The target is the POU-specific atypical domain of human hepatocyte nuclear factor 1-alpha.

Target sequence: KELENLSPEEAAHQKAVVETLLQEDPWRVAKMVKSYLQQHNIPQREVVDTTGLNQSHLSQHLNKGTPMKTQKRAALYTWYVRKQREVAQQFTHAGQ

Starting antibody Fv, numbered sequentially along each chain: VH: EVTLKESGPALVKPTQTLTLTCTFSGFSLSDSSLGVGWIRQPPGKALEWLANIYSLDVKDYNPSLKNRLTISKDTSKNQVVLTMTNMDPVDTATYYCARINETDFDVWGQGTMVTVSS VL: DIQMTQSPSSLSASVGDRVTITCLASEDIKDDLAWYQQKPGKAPKLLIYAADDLQSGVPSRFSGSGSGTDYTLTISSLQPEDFATYYCQQDYDVPWTFGGGTKVEIK

Computed backbone of the complex, before any changes:
């Protein structure tokens, strides 16, 4: 679990965003995550390596909507939120 | 209240095809977080997973039995059907269907005993 | 296939005893482990999911712990209704597999 490198305020915000995603339809969020990976050319292996999710199950969840445990979706959504922040920071740095 | 009930023959002859129906109430397979699975238990022995079907018609089969198993659903009837071909006396067991909530078998049917004998 | 090795296969205990049952997975299952209770002639009942999350309606004397390959079910103070067979099950990878069971008997 990667919980490091965030201030208390940043961690609370991240948790709040993840909680919001957990309240949405899991299949809708799965399609959002899949679209994000495609747009940014991110291989699913990067998600697997960071989260410890089973690669086959992640692929089935994102592509076919098979159910995923709340704790595993929390890990996936945490990765997703952090990655969006990292990408946004890269554009801020690069676009100056 | 969530319930599931298995139905099918109690006695099957070797080589015949077994068809089991799971009829459930209190939930619908239109819910993307839900599914139904089948598990069997030979008398006095451990549980063995057979197959799952999910709301989006995705299916998983136990690979050791995959050529013998077919799972299907009728969402409007709240039914899931398992077909197992070429039955053998070693397949004698109690057969359960159970609701999959996310990935856990959180509610089980009462089970139906299937005996395979000449 | 992920093999689940459950121990002991049986145990005898008295009401009030602390009981522990272990389950070893042949590879890391990332906390994707459930525990079930089964009484004779009855269907299994889910007790614990995700290694340590208590299912609704299950008494708090039941708890799950562990990570990686090593998992434990604990009954903190055995009650008469707890004499049953217990199974662990992984849902990390297909095929989903169960342990061989642990029968808890009255001493």
């Amino acid at each position: 679990k990667e919980l490091e490198n965030l201030s208390p305020e940043e961690a609370a915000h991240q948790k709040a965003v993840v909680e919001t995603l957990l309240q949405e339809d899991p299949w809708r969020v799965a399609k959002m995550v899949k679209s994000y990976l495609q747009q940014h050319n991110i291989p699913q292996r990067e998600v697997v390596d960071t989260t410890g999710l089973n690669q086959s199950h992640l692929s089935q969840h994102l592509n076919k909507g098979t159910p995923m445990k709340t704790q595993k979706r929390a890990a996936l959504y945490t990765w997703y939120v952090r990655k969006q922040r990292e990408v946004a920071q890269q554009f801020t740095h690069a676009g100056q | 209240e969530v319930t599931l009930k298995e139905s099918g023959p109690a006695l099957v002859k070797p080589t015949q095809t077994l068809t089991l129906t799971c009829t459930f109430s209190g939930f619908s397979l239109s819910d993307s977080s839900l599914g139904v699975g089948w598990i069997r238990q030979p008398p006095g022995k451990a549980l063995e997973w057979l197959a799952n079907i999910y709301s989006l018609d995705v299916k998983d089969y136990n690979p050791s039995l995959k050529n013998r198993l077919t799972i299907s659903k009728d969402t409007s009837k709240n039914q899931v059907v398992l077909t197992m071909t070429n039955m053998d006396p070693v397949d004698t067991a109690t057969y359960y269907c159970a609701r999959i909530n996310e990935t856990d078998f959180d509610v089980w049917g009462q089970g139906t005993m299937v005996t395979v004998s000449s | 296939d992920i093999q689940m090795t459950q121990s002991p296969s049986s145990l005898s205990a008295s009401v009030g005893d602390r009981v522990t049952i272990t389950c070893l997975a042949s590879e890391d299952i990332k906390d994707d482990l459930a525990w079930y209770q089964q009484k004779p002639g009855k269907a299994p009942k889910l007790l614990i999911y995700a290694a340590d999350d208590l299912q609704s309606g299950v008494p708090s004397r039941f708890s799950g712990s562990g990570s990686g390959t090593d998992y434990t079910l604990t009954i903190s103070s055995l009650q008469p209704e707890d004499f049953a067979t217990y199974y662990c099950q992984q849902d990390y990878d297909v095929p989903w597999t169960f342990g061989g069971g642990t029968k808890v008997e009255i001493k």

Every structure and change in binding here is predicted, not measured.

## Step 1

Does the binder attach better after heavy S33G + heavy D104E + light K30H?

Prediction: No, it attaches less well, and the starting antibody remains the working design.

Heavy positions 33 and 104 still only graze target Pro67 and Lys69, respectively. Light His30 keeps lysine's backbone hydrogen bond to target Lys72. Heavy Glu102 stops packing against target Thr70, so the cost may be indirect.

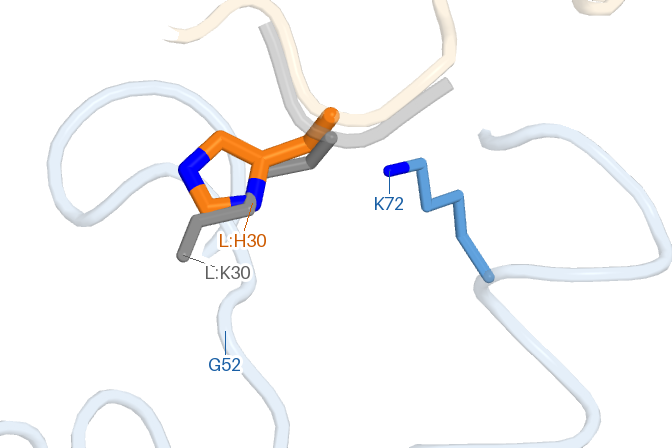
Light K30H near target Gly52 and Lys72, with the old side chain gray, the new one orange and target residues blue. Throughout, dashed lines are the polar contacts of just the one model drawn; only those that persist from model to model count as bonds in the text.

## Step 2

What is the call on heavy V58G + heavy E102D: keep, cut or indifferent?

Prediction: Cut; binding probably worsens.

Glycine gives up valine's packing against target Lys64 and Thr66. Heavy Asp102 retains glutamate's hydrogen bonds to target Thr70 and salt bridge to Arg73, but no longer packs against Thr70. Heavy Thr103 also loses packing on target Lys69. Shortening both side chains may loosen the fit.

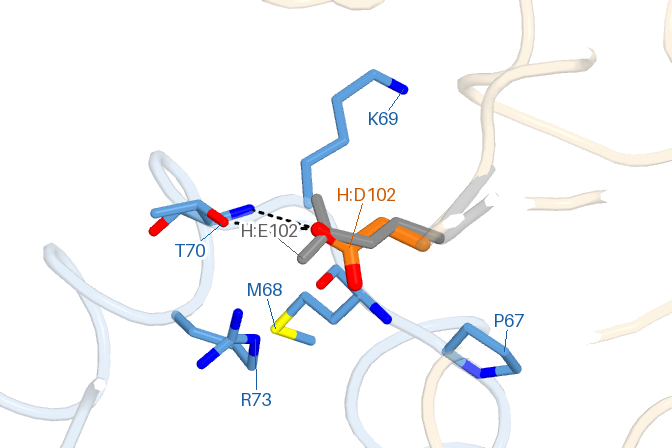
Heavy E102D beside target Met68, Lys69, Thr70 and Arg73.

## Step 3

Is heavy E102Q + light L33E + light A50T + light D93Y worse at binding than the working design?

Prediction: Yes, far worse, so all four are dropped.

The complex cannot be modelled reliably, leaving the new contacts unknown. Glutamine removes the charge that paired heavy Glu102 with target Arg73, while light Glu33 puts a charge at a normally buried position. Either could hurt. Light Ala50 and Asp93 only brushed the target.

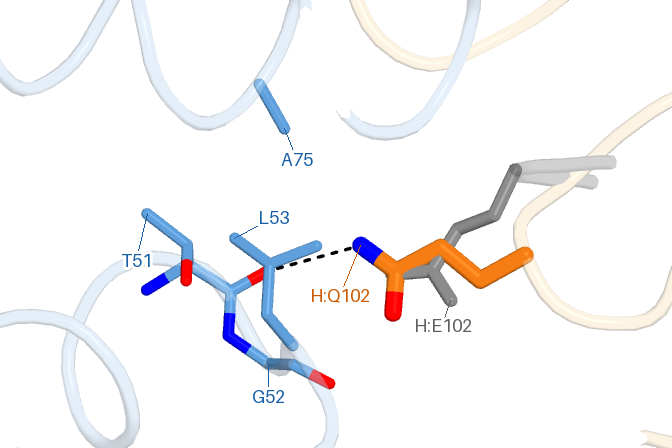
Heavy E102Q, with the old binder overlaid on the new pose, near target Thr51, Gly52, Leu53 and Ala75.

## Step 4

What should we expect from heavy Y54M + light D91W + light D93N?

Prediction: Binding is likely much impaired, and the working design stands.

Again, no dependable pose emerges. Heavy Tyr54 had rested against target Thr66 and Pro67, and light Asp91 had formed a salt bridge with target Lys69. Losing the ring, or trading that acid for bulky tryptophan, plausibly matters more than changing the lightly engaged light Asp93.

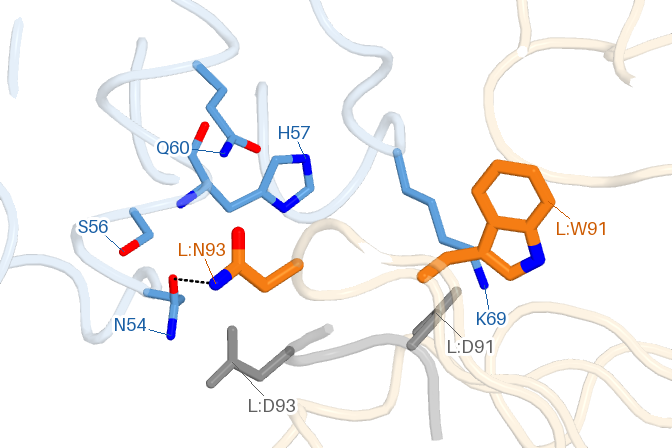
Light D93N and D91W with target Asn54, Ser56, His57, Gln60 and Lys69.

## Step 5

Would heavy S33R + heavy L56T strengthen the grip?

Prediction: Yes, binding strengthens, and both replacements join the working design.

Where serine only grazed target Pro67, heavy Arg33 reaches far enough to hydrogen-bond to the backbone of target Glu24 and pack on Pro26. Heavy Thr56 preserves leucine's packing against target Trp27 and Gly65. Arginine's new contacts may outweigh repulsion from nearby target Arg73, although neither replacement is tested alone.

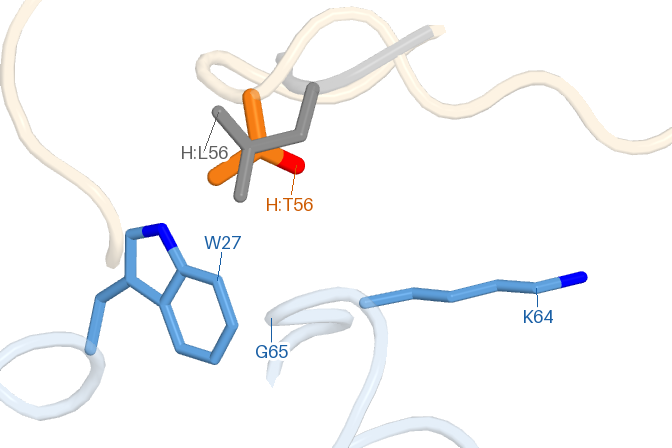
Heavy L56T beside target Trp27, Lys64 and Gly65.

## Step 6

Can we order heavy T56K + heavy T103G without worrying about losing binding?

Prediction: No, binding likely drops, so neither is kept.

Heavy Lys56 packs against target Trp27 and Gly65 as threonine did. Heavy Gly103, lacking a hydroxyl, loses the hydrogen bond to target Lys69, and light Ala50 stops packing there too. A looser hold on that lysine may explain the drop, despite new packing between heavy Glu102 and target Met68.

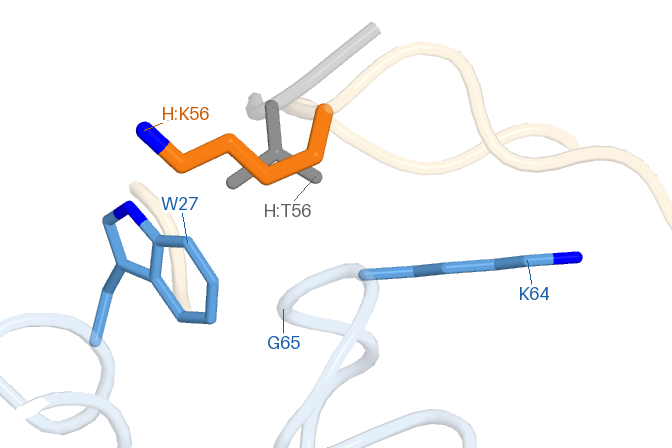
Heavy T56K beside target Trp27, Lys64 and Gly65.

## Step 7

Does heavy V58Y + light D32Q make the binder attach better?

Prediction: No, about as before, and the working design is unchanged.

Heavy Tyr58 keeps valine's contacts and adds packing and a hydrogen bond with target Gln60. Neutral light Gln32 forfeits aspartate's salt bridges to target Lys69 and Lys72, but packs on both and hydrogen-bonds to target His57. Gains and losses may cancel.

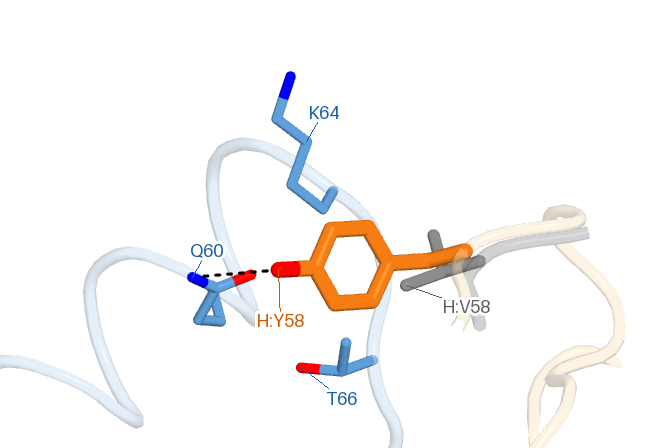
Heavy V58Y with target Gln60, Lys64 and Thr66.

## Step 8

Keep, cut or indifferent: heavy R33S + heavy T56L + heavy T103S + light L33V?

Prediction: Cut; binding worsens.

The first two replacements undo step 5, surrendering the contacts with target Glu24 and Pro26 while preserving packing on Trp27. Heavy Ser103 loses threonine's hydrogen bond to target Lys69, which light Val33 merely brushes. Both losses could contribute, and a new hydrogen bond from heavy Asp60 to target Gln60 apparently cannot compensate.

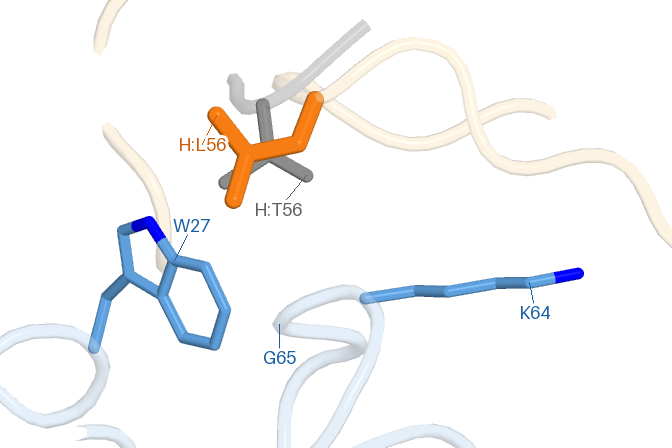
Heavy T56L beside target Trp27, Lys64 and Gly65.

## Step 9

Does heavy T103D + light D91W + light Y92Q bind worse than the working design?

Prediction: Yes, much worse, and the set is discarded.

Heavy Thr103 and light Asp91 had both held target Lys69, while light Tyr92 packed against and hydrogen-bonded to target Asn54. Where their replacements sit is uncertain. Light D91W now appears in two severe predicted losses, which makes it a suspect without isolating it.

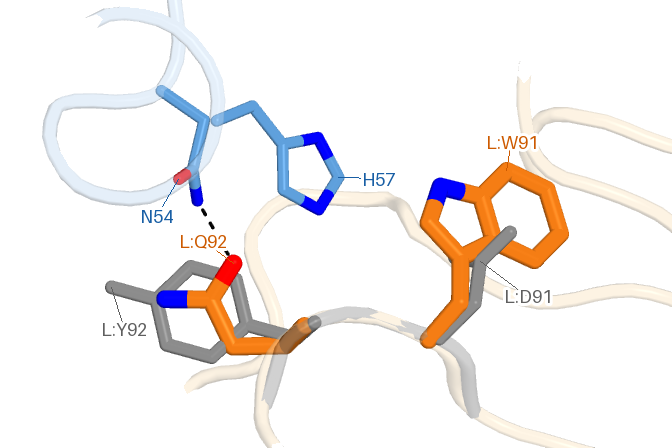
Light Y92Q and D91W, with the old binder overlaid on the new pose, near target Asn54 and His57.

## Step 10

What is the expected outcome of heavy S32T + heavy V58A + heavy N101Y?

Prediction: Binding is likely improved, and all three carry forward.

Heavy Thr32 keeps serine's hydrogen bond to target Asp25 and, with an extra methyl group, also packs on target Trp27. Heavy Ala58 still meets target Lys64 but loses Thr66, and heavy position 101 makes no lasting contact either way. The tryptophan packing is a plausible source of the gain, though the credit belongs to the set.

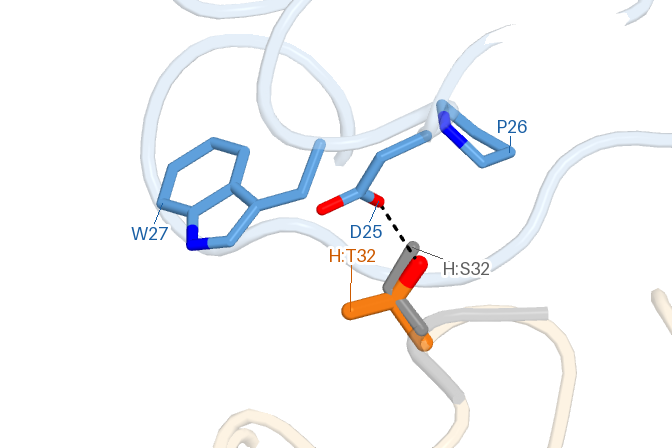
Heavy S32T with target Asp25, Pro26 and Trp27.

## Step 11

Would heavy F105L + light K30S + light D53N + light D93N tighten the grip?

Prediction: No, binding stays roughly where it was, so the set is not adopted.

Light Ser30 adds a second hydrogen bond to target Lys72, and light Asn93 bonds to target Asn54, which aspartate only skimmed. Heavy position 105 and light position 53 still make little or no contact. Among other shifts, light Asp32 loses its salt bridge to target Lys69, perhaps offsetting the gains.

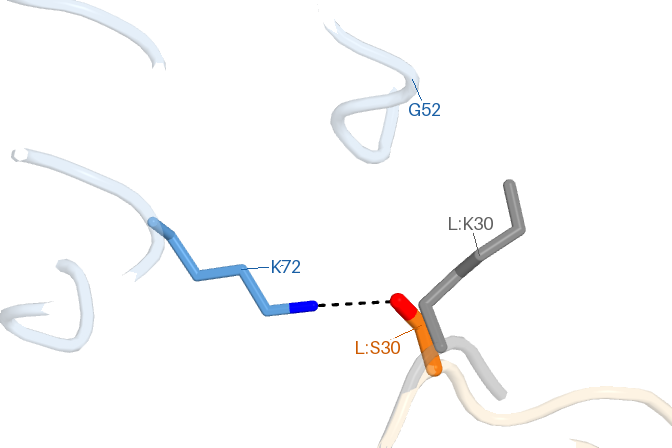
Light K30S near target Gly52 and Lys72.

## Step 12

Can we order heavy S55A + light D93N without sacrificing binding?

Prediction: Yes, binding should hold steady, but with no gain the working design stays.

Heavy position 55 has no stable target contact before or after. Light Asn93 again hydrogen-bonds to target Asn54, and light Tyr92 gains a backbone bond to target His57. Possibly balancing this, light Lys30 loses its bond to target Lys72, and heavy Ala58 its packing on target Lys64.

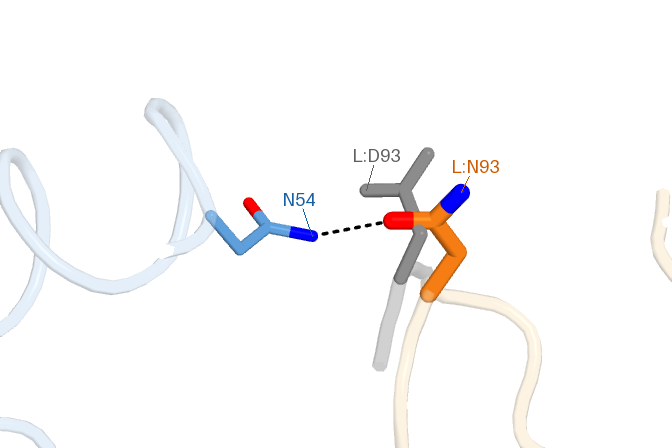
Light D93N beside target Asn54.

## Step 13

Does the binder attach better with heavy S30T + light K30S + light D93N + light V94I?

Prediction: Yes, slightly better, and all four enter the working design.

Light Ser30, Asn93 and Tyr92 add hydrogen bonds to target Lys72, Asn54 and His57, respectively, while heavy Ala58 slips off target Lys64. Unlike in step 11, light Asp32 keeps both salt bridges, which may explain the difference. Heavy Thr30 and light Ile94, like their predecessors, make no lasting target contact, though indirect effects remain possible.

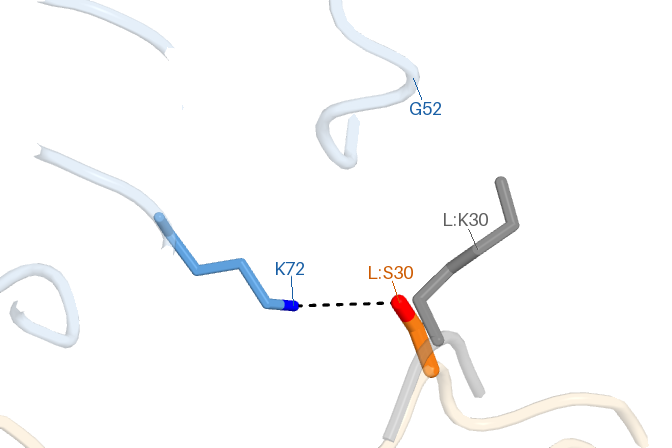
Light K30S with target Gly52 and Lys72.

## Step 14

What is the call on heavy T32M + heavy R33Y + heavy T103E + light D32E: keep, cut or indifferent?

Prediction: Cut; binding worsens sharply.

Heavy Thr32 and Arg33 had engaged the target from Glu24 to Trp27, while heavy Thr103 and light Asp32 held target Lys69. Reshaping both patches at once may spoil the fit, but the modelled arrangement is too uncertain to show how.

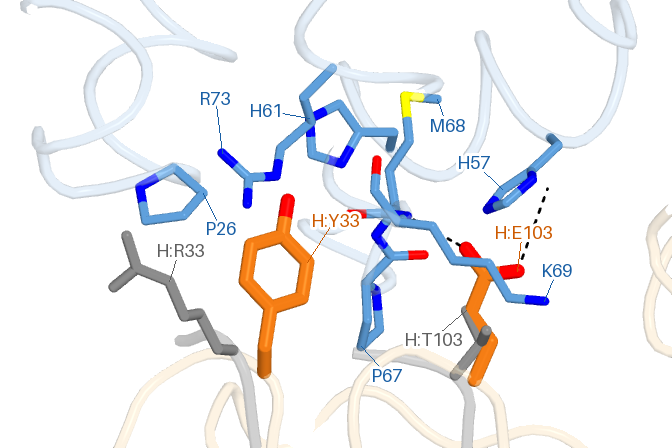
Heavy R33Y and T103E with target residues including Pro26, Pro67, Lys69 and Arg73.

## What the predictions favor

The best design comes from step 13 and is predicted to bind far better than the start, with a confidently modelled interface. It carries heavy S30T + S32T + S33R + L56T + V58A + N101Y and light K30S + D93N + V94I.

Final sequence: VH: EVTLKESGPALVKPTQTLTLTCTFSGFSLTDTRLGVGWIRQPPGKALEWLANIYSTDAKDYNPSLKNRLTISKDTSKNQVVLTMTNMDPVDTATYYCARIYETDFDVWGQGTMVTVSS VL: DIQMTQSPSSLSASVGDRVTITCLASEDISDDLAWYQQKPGKAPKLLIYAADDLQSGVPSRFSGSGSGTDYTLTISSLQPEDFATYYCQQDYNIPWTFGGGTKVEIK

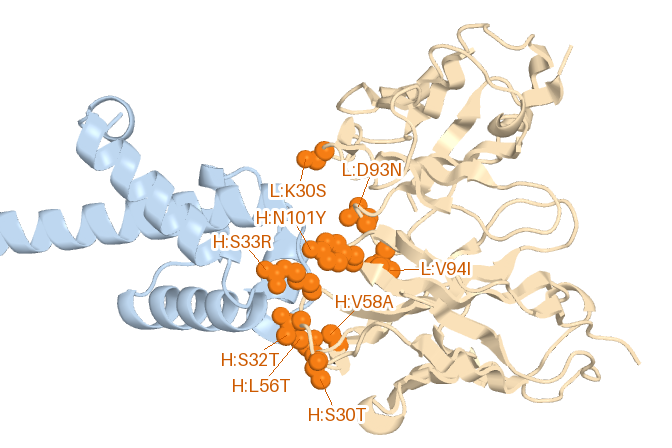
The whole final complex, with the target pale blue, the binder pale orange and side chains that differ from the start as orange spheres.

The predictions favor acids and small hydrogen-bonding groups around the target's basic patch. Light Asp91, light Asp32 and heavy Thr103 surround target Lys69. Light Asp32 and Ser30 hold target Lys72, and heavy Glu102 engages target Thr70 and Arg73.

Along target Glu24 to Trp27, they favor a long hydrogen-bond donor, arginine, at heavy 33 and compact threonines at heavy 32 and 56. Heavy Tyr54 supplies aromatic packing on target Thr66 and Pro67, while light Tyr92 and the amide of light Asn93 meet target Asn54. Heavy 58 appears tolerant of both small and large side chains.

The predictions argue against tryptophan at light 91, neutralizing or probably even shortening heavy Glu102, and replacing heavy Arg33 or Thr103. Because every step combines replacements, these single-position preferences remain inferences.